# Mutating a nanobody against a cyanobacterial phosphopantetheine-containing protein

The target is a phosphopantetheine-containing protein from Cyanophyceae: MMLSLEQIQQKSHDVVLEVLPNVTSEELEYDTDLFSIGLDSITAMSLVLTLQETFEVAFETSEISFDNFRTLGNIVELIEKKYTGLSQDAESLSAVN

The starting nanobody, numbered sequentially like the target, is: DVQLVESGGGLVQAGGSLGLSCAASGTDIELREVGWYRQAPGKQREMVATSLSDSITEYADSAKGRFTISRDNAKNTVYLQMNSLKPEDTAVYYCNYNPDIFSRDDDNYWGQGTQVTVSS

Predicted starting complex, target first:
């Protein structure tokens, strides 16, 4: 995946607003606690599944937690980590050959 | 009341296969975390496999490539297919259900367990 950090931030921001339609862009800051502004377990699962689709990543169950989805910043960090892992997996496959 | 009932345990020879089932009642497992844990004598309970959805799963290193977790949301049941069994897989296997993976509270539900014994 070739997305920049800025693109990851913007796409994540847009997904959160889509999942929480009563939240304005101005209310959603990088460190805003999403569970305090309306995210619940049901909408959080919608967020998780939409992020998997948007970024074409597969999360593991240990990655799905309150702490990893508490803020936009947490989400962006998690997505970056998944992209780093995808690059490392590709390099590992090449090296094994 | 949430209840989890495991079945499918038994005695199997090394290299064999066994399928475990966990039927849940009093709740709906769809889009909620279910999993299999095991505890061997003298050891702490350890995760074997977990599933949050059809697309979100995780396996312990010891289970990867040999065990498969799956679910049937319509039957409210979670499964663990265990292949290439080894004596070190001998343990009591527990079904686990976490109704709110995003909660800070660890209010999980556990089954009574089913014994799996792998003879050499």
């Amino acid at each position: 995946m070739m997305l920049s950090l800025e693109q990851i931030q913007q796409k994540s921001h847009d997904v959160v607003l889509e999942v929480l339609p009563n939240v304005t862009s101005e209310e959603l800051e990088y460190d805003t606690d999403l569970f305090s502004i309306g995210l619940d377990s049901i909408t959080a699962m919608s967020l998780v599944l939409t992020l998997q689709e948007t970024f074409e990543v597969a999360f593991e169950t240990s990655e799905i937690s309150f702490d990893n989805f508490r803020t936009l910043g947490n989400i962006v960090e998690l997505i970056e980590k998944k992209y780093t892992g995808l690059s490392q997996d590709a390099e590992s496959l090449s090296a094994v050959n | 009341d949430v209840q989890l009932v495991e079945s499918g345990g038994g005695l199997v020879q090394a290299g064999g296969s066994l399928g475990l089932s966990c039927a849940a009642s009093g709740t709906d497992i769809e889009l909620r975390e279910v999993g299999w844990y095991r505890q061997a004598p003298g050891k702490q309970r350890e995760m074997v496999a977990t599933s949050l959805s059809d697309s979100i799963t995780e396996y312990a290193d010891s289970a990867k490539g040999r065990f498969t977790i799956s679910r049937d949301n319509a039957k409210n049941t979670v499964y663990l297919q265990m292949n290439s069994l080894k004596p070190e897989d001998t343990a009591v296997y527990y079904c686990n259900y976490n109704p709110d993976i995003f909660s800070r509270d660890d209010d999980n539900y556990w089954g009574q367990g089913t014994q799996v014994t792998v003879s050499s």

No experiments stand behind the structures or binding outcomes here; all are predictions.

## CDR2 and the target's Gln52

The first mutant changes the binder's Ser55 to Tyr and Ile56 to Ser. Ser55 hydrogen-bonds to the target's Gln52, while Ile56 rests against Gln52, Glu60 and Thr61. This variant is predicted to be a much weaker binder than the starting design, and it cannot be placed reliably on the target. Losing isoleucine's nonpolar bulk may contribute, but so may the large tyrosine next door.

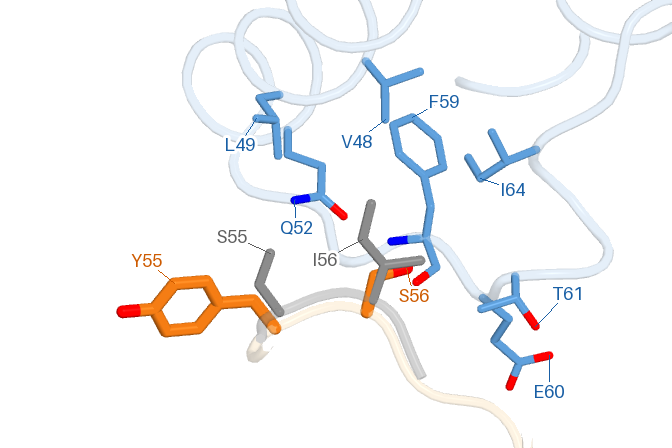
Ile56 to Ser and Ser55 to Tyr, overlaid on the starting pose near target Gln52, Glu60 and Thr61, with old side chains gray, new ones orange and target residues blue. Dashes in these pictures mark polar contacts in a single prediction; the description keeps to bonds found in a majority of the models.

## CDR3 and the patch around the target's Phe35

Next comes Phe102 to Ser. This CDR3 ring nestles among the target's Phe35, Ser41, Ala44, Met45, Ile64, Ser65 and Phe69. The mutation is a major setback for predicted binding and leaves the binding mode unclear. A small, polar serine probably cannot fill this largely hydrophobic pocket.

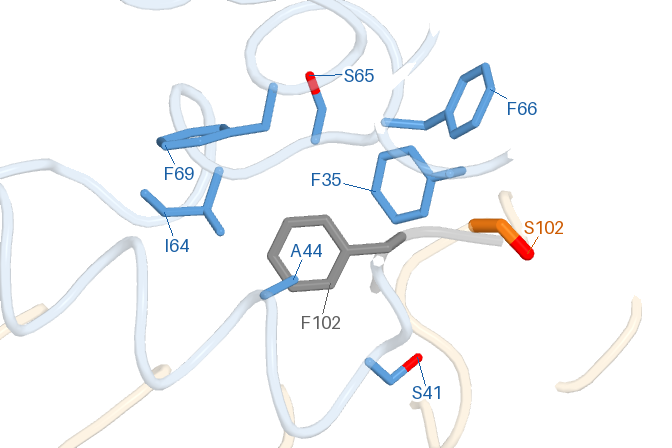
Phe102 to Ser, overlaid on the starting pose among target Phe35, Ala44, Ile64 and Phe69.

## The loops around the target's Met45, Thr61 and Ile64

This mutant combines Leu31 to Phe, Glu33 to Leu, Ser55 to Gly and Ile101 to Val. In CDR1, Leu31 leans on the target's Met45 and Glu33 grazes Thr61. Ser55 bonds to target Gln52, and Ile101 in CDR3 meets Ile64. The variant is expected to be far better able to bind, and it becomes the current lead, carrying all four mutations forward.

Phe31 keeps the Met45 contact, and both Leu33 and the binder's unchanged Glu58 now sit against Thr61. Gly55 gives up the hydrogen bond, and Val101 only skims target Ile64, Ser65 and Phe66. Replacing a charge with a nonpolar surface beside Thr61 plausibly helps, though no mutation can be credited individually.

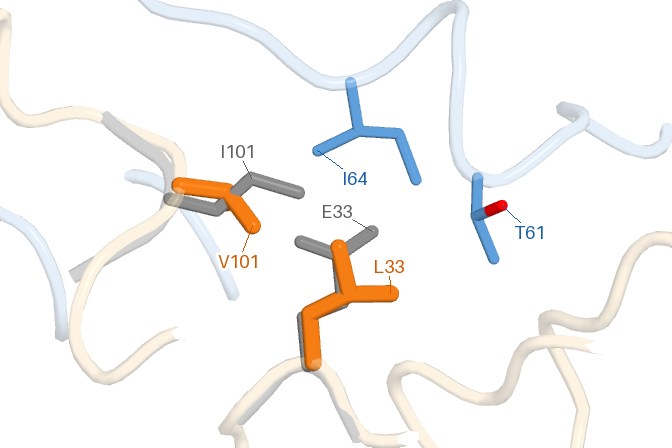
Ile101 to Val and Glu33 to Leu, with target Thr61 and Ile64.

Now take Gly55 to Asp, Ile56 to Tyr, Thr57 to Ile and Arg104 to Pro. Gly55 has no lasting target contact, Ile56 touches the target's Gln52, Thr61 and Ile64, and Thr57 brushes Phe59, Glu60 and Thr61. Arg104 lies against target Phe66 and forms a salt bridge with Asp67, close to the similarly charged Arg70. Predicted binding moves sharply downward from the current lead.

Tyr56 touches target Met45, Leu49, Gln52 and Ile64 and hydrogen-bonds to the Phe59 backbone, while Val101 gains a backbone bond to Phe66. Asp55 and Ile57 make no lasting contact, and Pro104 keeps Phe66 but loses the salt bridge. That loss, or proline's constraint on the loop, may outweigh the new contacts.

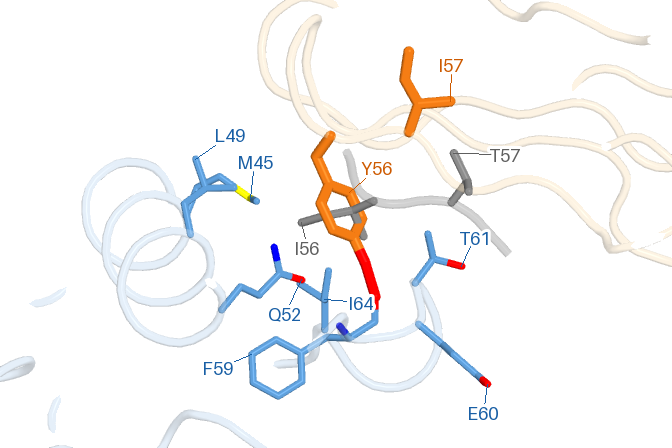
Ile56 to Tyr and Thr57 to Ile, with target Met45, Leu49, Gln52 and Phe59.

## CDR2, CDR3 and the target's Glu60 to Asp67 stretch

Here the mutations are Glu58 to Ser, Val101 to Gln, Phe102 to Leu and Arg104 to Phe. Glu58 hydrogen-bonds to the side chains and backbone of target Thr61 and Ser62, despite the nearby negative charge of Glu60. Val101 skims target Ile64, Phe102 fills its pocket and Arg104 pairs with Asp67. Together the mutations are expected to lower binding steeply, and no dependable complex emerges. Serine may be too short for Glu58's bonds, and phenylalanine cannot form a salt bridge.

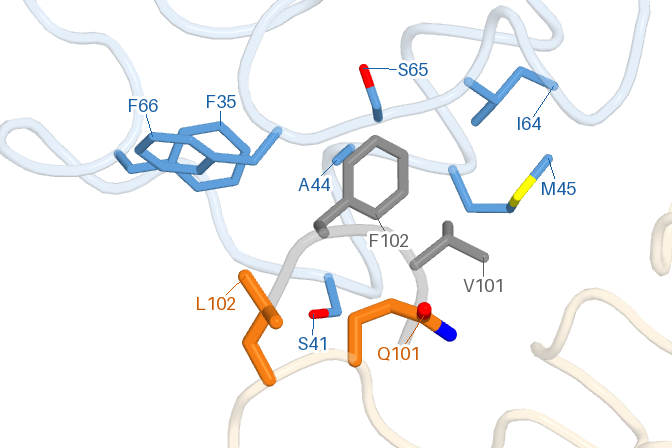
Phe102 to Leu and Val101 to Gln, overlaid on the lead's pose near target Phe35, Ile64 and Phe66.

Another mutant brings together Ile56 to Val, Glu58 to Leu, Asp100 to Glu and Phe102 to Gln. The original residues contact the target at Gln52, Ser62, Ser41 and Phe35 respectively, with Asp100 hydrogen-bonding to Ser41. In the model, the combination seems to hurt binding badly, leaving the pose uncertain. A leucine side chain cannot hydrogen-bond, and polar glutamine likely suits the pocket poorly.

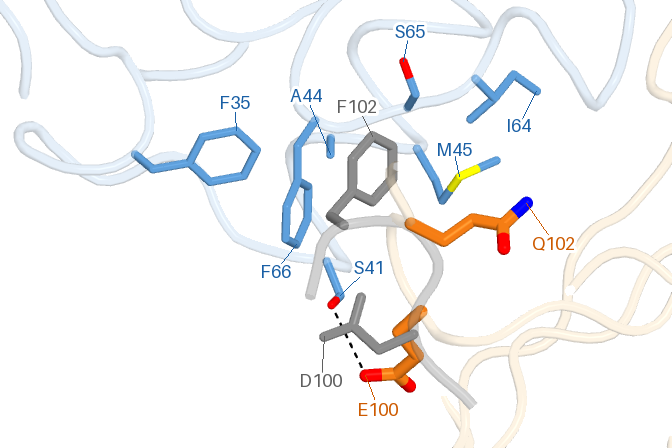
Phe102 to Gln and Asp100 to Glu, with target Phe35, Ser41 and Ile64.

Leu52 to Asn arrives with Asp100 to Ser, Phe102 to Arg and Arg104 to Leu. Leu52, in CDR2, touches the target's Met45 and Ile64, while the CDR3 trio holds Ser41, the pocket and Asp67. The result is a far weaker predicted binder than the current lead, with no settled position on the target. Putting polar or charged groups against hydrophobic surfaces is probably costly, as is dropping the salt bridge.

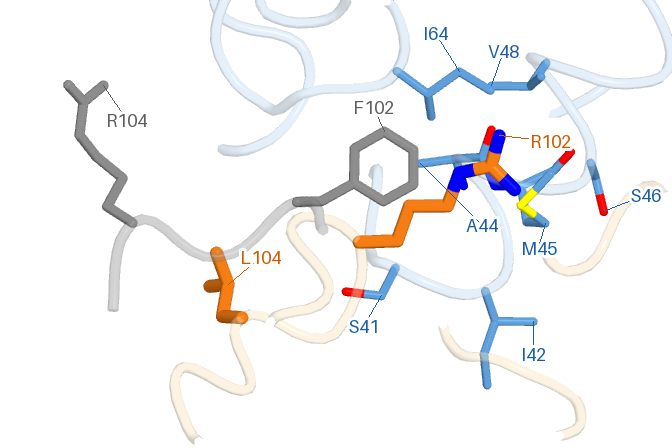
Phe102 to Arg and Arg104 to Leu, overlaid on the lead's pose near target Ser41, Ala44, Met45 and Ile64.

## The surface around the target's Met45

Phe31 to Gly and Ile56 to Thr alter residues resting on the target's Met45 and on Gln52, Thr61 and Ile64, respectively. The pair is a severe setback for computed binding, and the new contacts cannot be trusted. Both mutations remove nonpolar surface, a plausible cause even though threonine keeps isoleucine's branched shape.

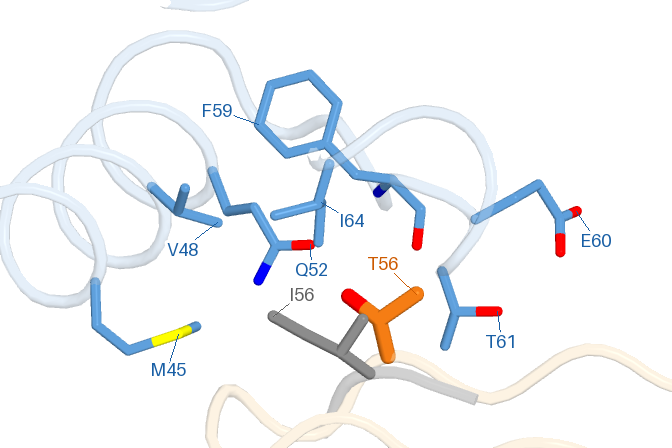
Ile56 to Thr, overlaid on the lead's pose near target Gln52, Thr61 and Ile64.

Leu52 to Tyr alone changes the side chain lying against the target's Met45 and Ile64. It is predicted to leave the nanobody much less able to bind, with no reliable pose. A rigid, hydroxyl-tipped ring may not fit where leucine does.

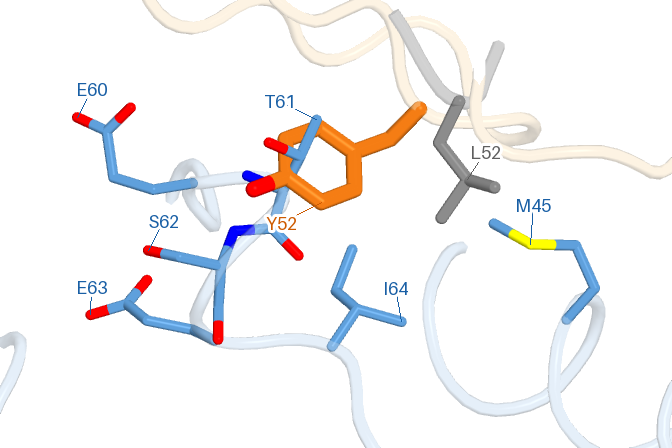
Leu52 to Tyr, overlaid on the lead's pose near target Met45, Thr61 and Ile64.

The next mutant pairs Leu52 to Phe with Ser53 to Val, Val101 to Thr and Arg104 to Asn. Leu52 touches the target's Met45 and Ile64, Ser53 grazes Leu49, Val101 skims Ile64, and Arg104 pairs with Asp67. Modelled binding heads far downward, and the complex is poorly defined. Position 52 may have trouble housing a ring even without the hydroxyl, but the lost charge at 104 could also be responsible.

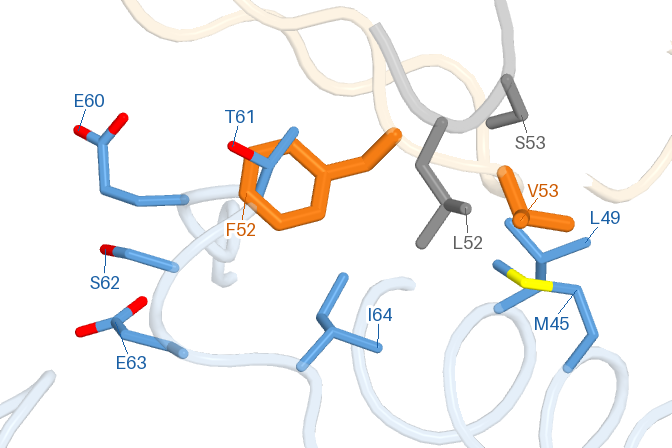
Leu52 to Phe and Ser53 to Val, overlaid on the lead's pose near target Met45, Leu49 and Ile64.

Phe31 to Leu restores the starting residue beside the target's Met45, and Phe102 to Leu replaces the ring in the Phe35 pocket. Introducing both is predicted to lower binding greatly.

Leu31 still touches Met45, and Leu102 keeps most pocket contacts but misses target Phe69. The binder's Arg104 leaves Phe66 and hydrogen-bonds to the backbone of target Thr61 and Ile64. Leucine may fill the pocket incompletely, although the change at 31 could share the cost.

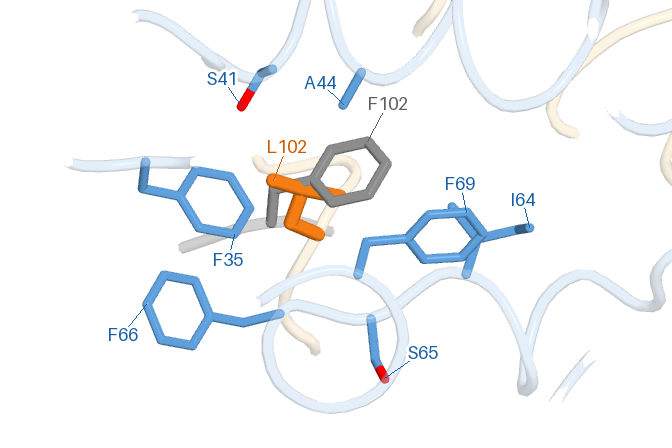
Phe102 to Leu, with target Phe35, Ile64, Phe66 and Phe69.

Glu30 to Ser and Ser53 to Thr sit at the edge of the interface: Glu30 has no lasting target contact, and Ser53 just reaches the target's Leu49. The pair seems to help predicted binding, and both mutations pass into the new current lead. Ser30 remains out of contact, while Thr53 brushes target Met45. These contacts do not explain the gain.

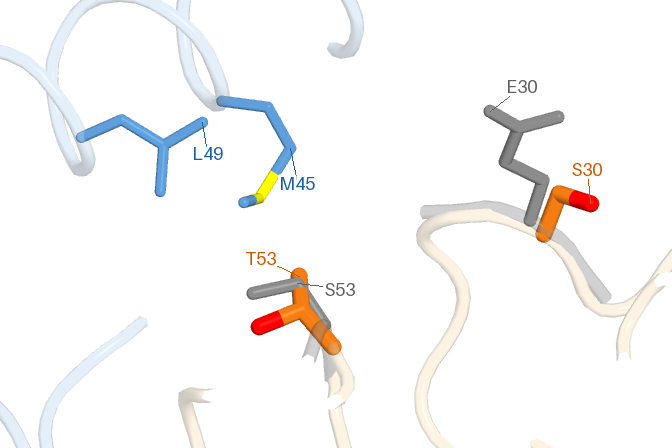
Ser53 to Thr and Glu30 to Ser, with target Met45 and Leu49.

Leu52 to Tyr is now tried in this lead, where the leucine still touches the target's Met45 and Ile64. The mutant is again a much weaker predicted binder that cannot be placed with confidence. The same result in two backgrounds suggests a poor fit for tyrosine itself.

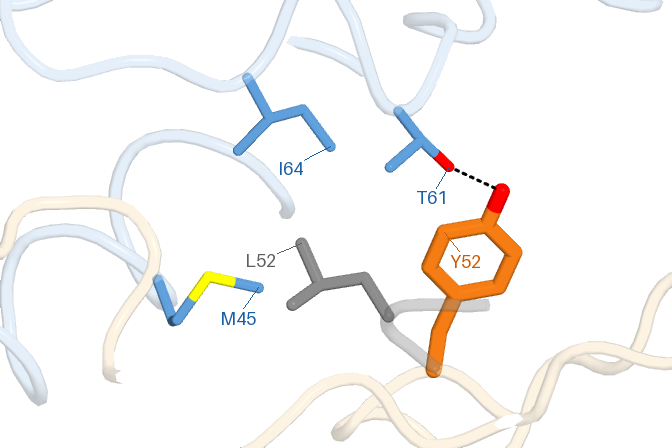
Leu52 to Tyr, with target Met45, Thr61 and Ile64.

Next are Phe31 to Val, Leu52 to Gly, Thr53 to Ser and Phe102 to Leu. In the current lead, Phe31 and Thr53 lightly touch the target's Met45, Leu52 sits firmly against it, and Phe102's pocket contacts include Met45 and Val48. The set is a large setback for expected binding and yields no clear pose. Every side chain shrinks, probably leaving this hydrophobic surface poorly covered.

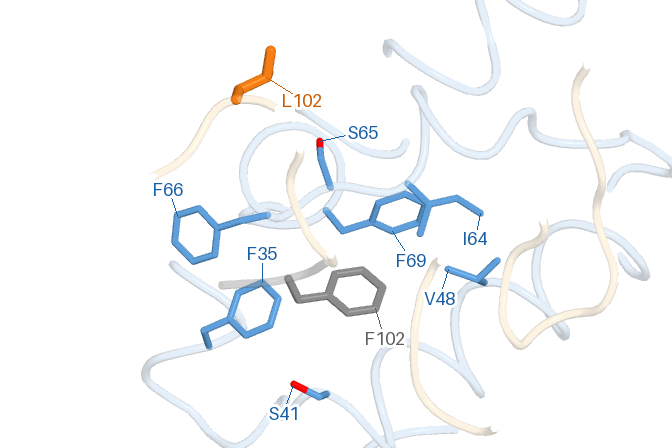
Phe102 to Leu, overlaid on the lead's pose near target Phe35, Val48, Ile64 and Phe69.

## The target's Thr61 and the CDR3 pocket

Leu33 to Pro and Val101 to Phe replace a residue resting on the target's Thr61 and one skimming Ile64, Ser65 and Phe66. The variant is computed to be far less able to bind, and its placement is doubtful. Proline may distort the backbone, or the added ring may crowd the interface.

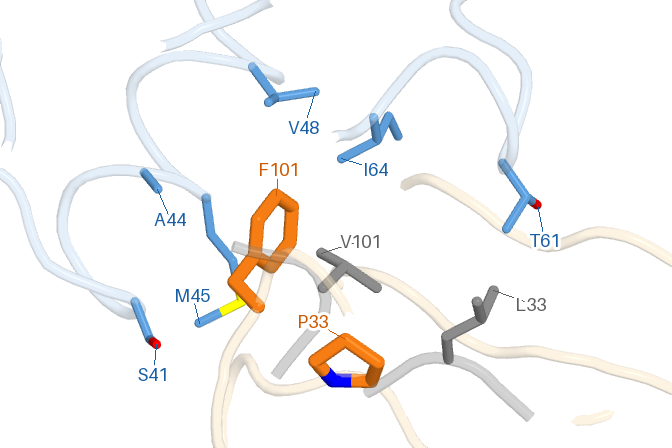
Val101 to Phe and Leu33 to Pro, with target Met45, Val48, Thr61 and Ile64.

This mutant makes the changes Leu52 to Ala, Asp100 to Gly, Phe102 to Tyr and Arg104 to Gly. The old side chains engage the target's Met45 and Ile64, Ser41, the pocket, and Phe66 and Asp67, respectively. Predicted binding turns steeply downward, with no trustworthy arrangement of the two proteins. So much is stripped away, and the glycines may loosen CDR3 so much, that tyrosine at 102 cannot be judged separately.

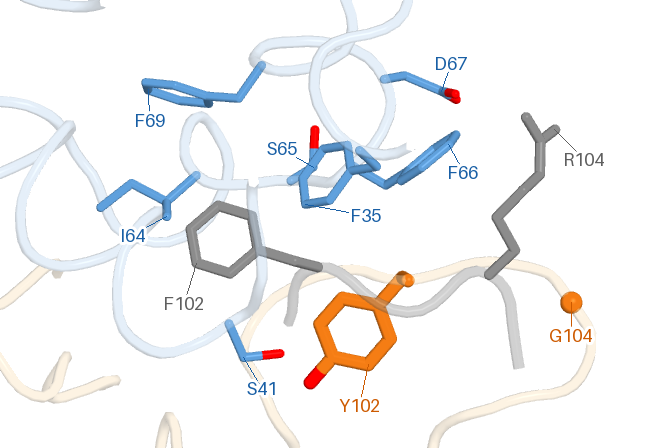
Phe102 to Tyr and Arg104 to Gly, overlaid on the lead's pose near target Phe35, Phe66, Asp67 and Phe69.

Thr50 to Asp changes a CDR2 residue that both touches and hydrogen-bonds to the target's Thr61. Introducing it is expected to raise binding, and this mutant becomes the current lead. Asp50 keeps both interactions, and the binder's Phe31 settles more firmly on target Met45. A carboxylate may accept a stronger hydrogen bond from Thr61, though the contacts alone do not establish that.

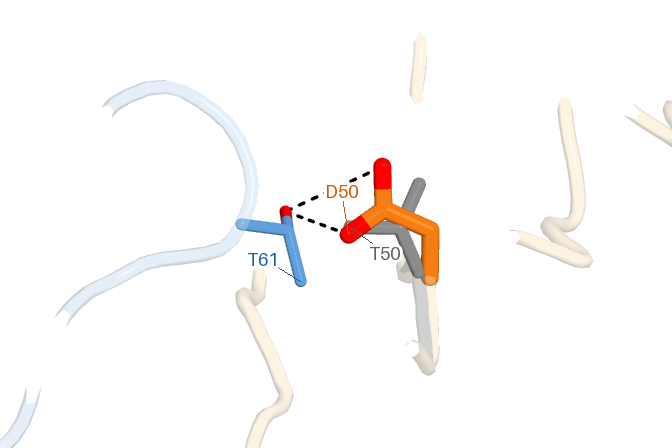
Thr50 to Asp, with target Thr61.

Reverting Asp50 to Thr is combined with Leu33 to Arg, Ile56 to Tyr and Val101 to Phe. Asp50, Leu33 and Ile56 all contact the target's Thr61, while Val101 lies lightly on Ile64. The combination seems to hurt modelled binding severely, and the contacts become uncertain. Besides undoing a favorable mutation, it adds three bulky side chains that may crowd the site.

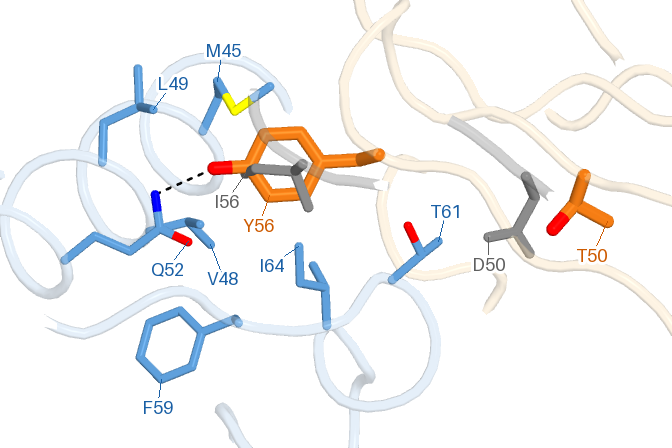
Ile56 to Tyr and Asp50 to Thr, with target Gln52, Phe59, Thr61 and Ile64.

Leu33 to Asn comes with Thr57 to Asp, Glu58 to Asp and Val101 to Ile. Leu33 rests on the target's Thr61, Thr57 brushes Glu60 and Thr61, Glu58 bonds to Thr61 and Ser62, and Val101 skims Ile64. This is predicted to be a far weaker binder than the current lead, without a convincing pose. The shorter Asp58 may miss its partners, Asp57 adds negative charge near target Glu60, and Asn33 sacrifices nonpolar surface.

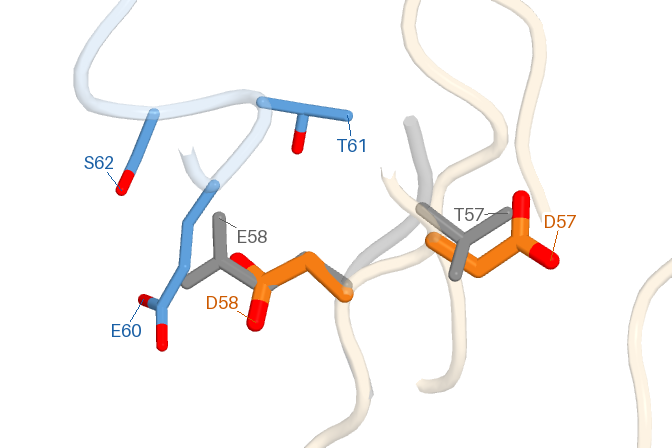
Glu58 to Asp and Thr57 to Asp, overlaid on the lead's pose near target Glu60, Thr61 and Ser62.

## The whole interface

The best design overall carries Glu30 to Ser, Leu31 to Phe, Glu33 to Leu, Thr50 to Asp, Ser53 to Thr, Ser55 to Gly and Ile101 to Val. It is predicted to bind far better than the starting nanobody, through a confidently modelled interface.

Its sequence is: DVQLVESGGGLVQAGGSLGLSCAASGTDISFRLVGWYRQAPGKQREMVADSLTDGITEYADSAKGRFTISRDNAKNTVYLQMNSLKPEDTAVYYCNYNPDVFSRDDDNYWGQGTQVTVSS

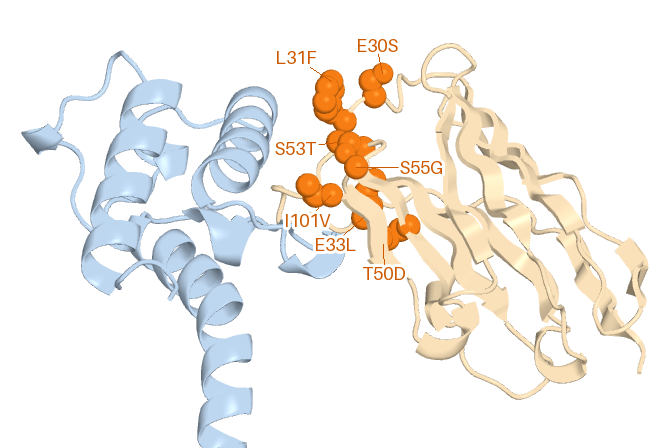
The final complex, with the target pale blue, the binder pale orange and side chains that differ from the start as orange spheres.

The predictions favor a hydrophobic center, with the binder's Phe102 in the pocket lined by target Phe35, Ala44, Ile64 and Phe69, and Leu52 against Met45 and Ile64. They also favor aspartate over threonine at binder position 50, facing target Thr61. These positions have the clearest evidence, since each was mutated alone.

Combined mutations give softer support for nonpolar Phe31 on target Met45, and for Leu33 and Ile56 around Thr61. The favored designs also keep their polar links: Glu58 to target Thr61 and Ser62, Asp100 to Ser41, and Arg104 to Asp67. The bond from position 55 to target Gln52 appears dispensable.

The predictions argue against serine at 102 and tyrosine at 52. More tentatively, they discourage other replacements at those positions, rings at 56 or 101, shortening Glu58 and removing the charge at 104. This target appears to want closely fitted nonpolar side chains bordered by well-placed hydrogen bonds and a salt bridge.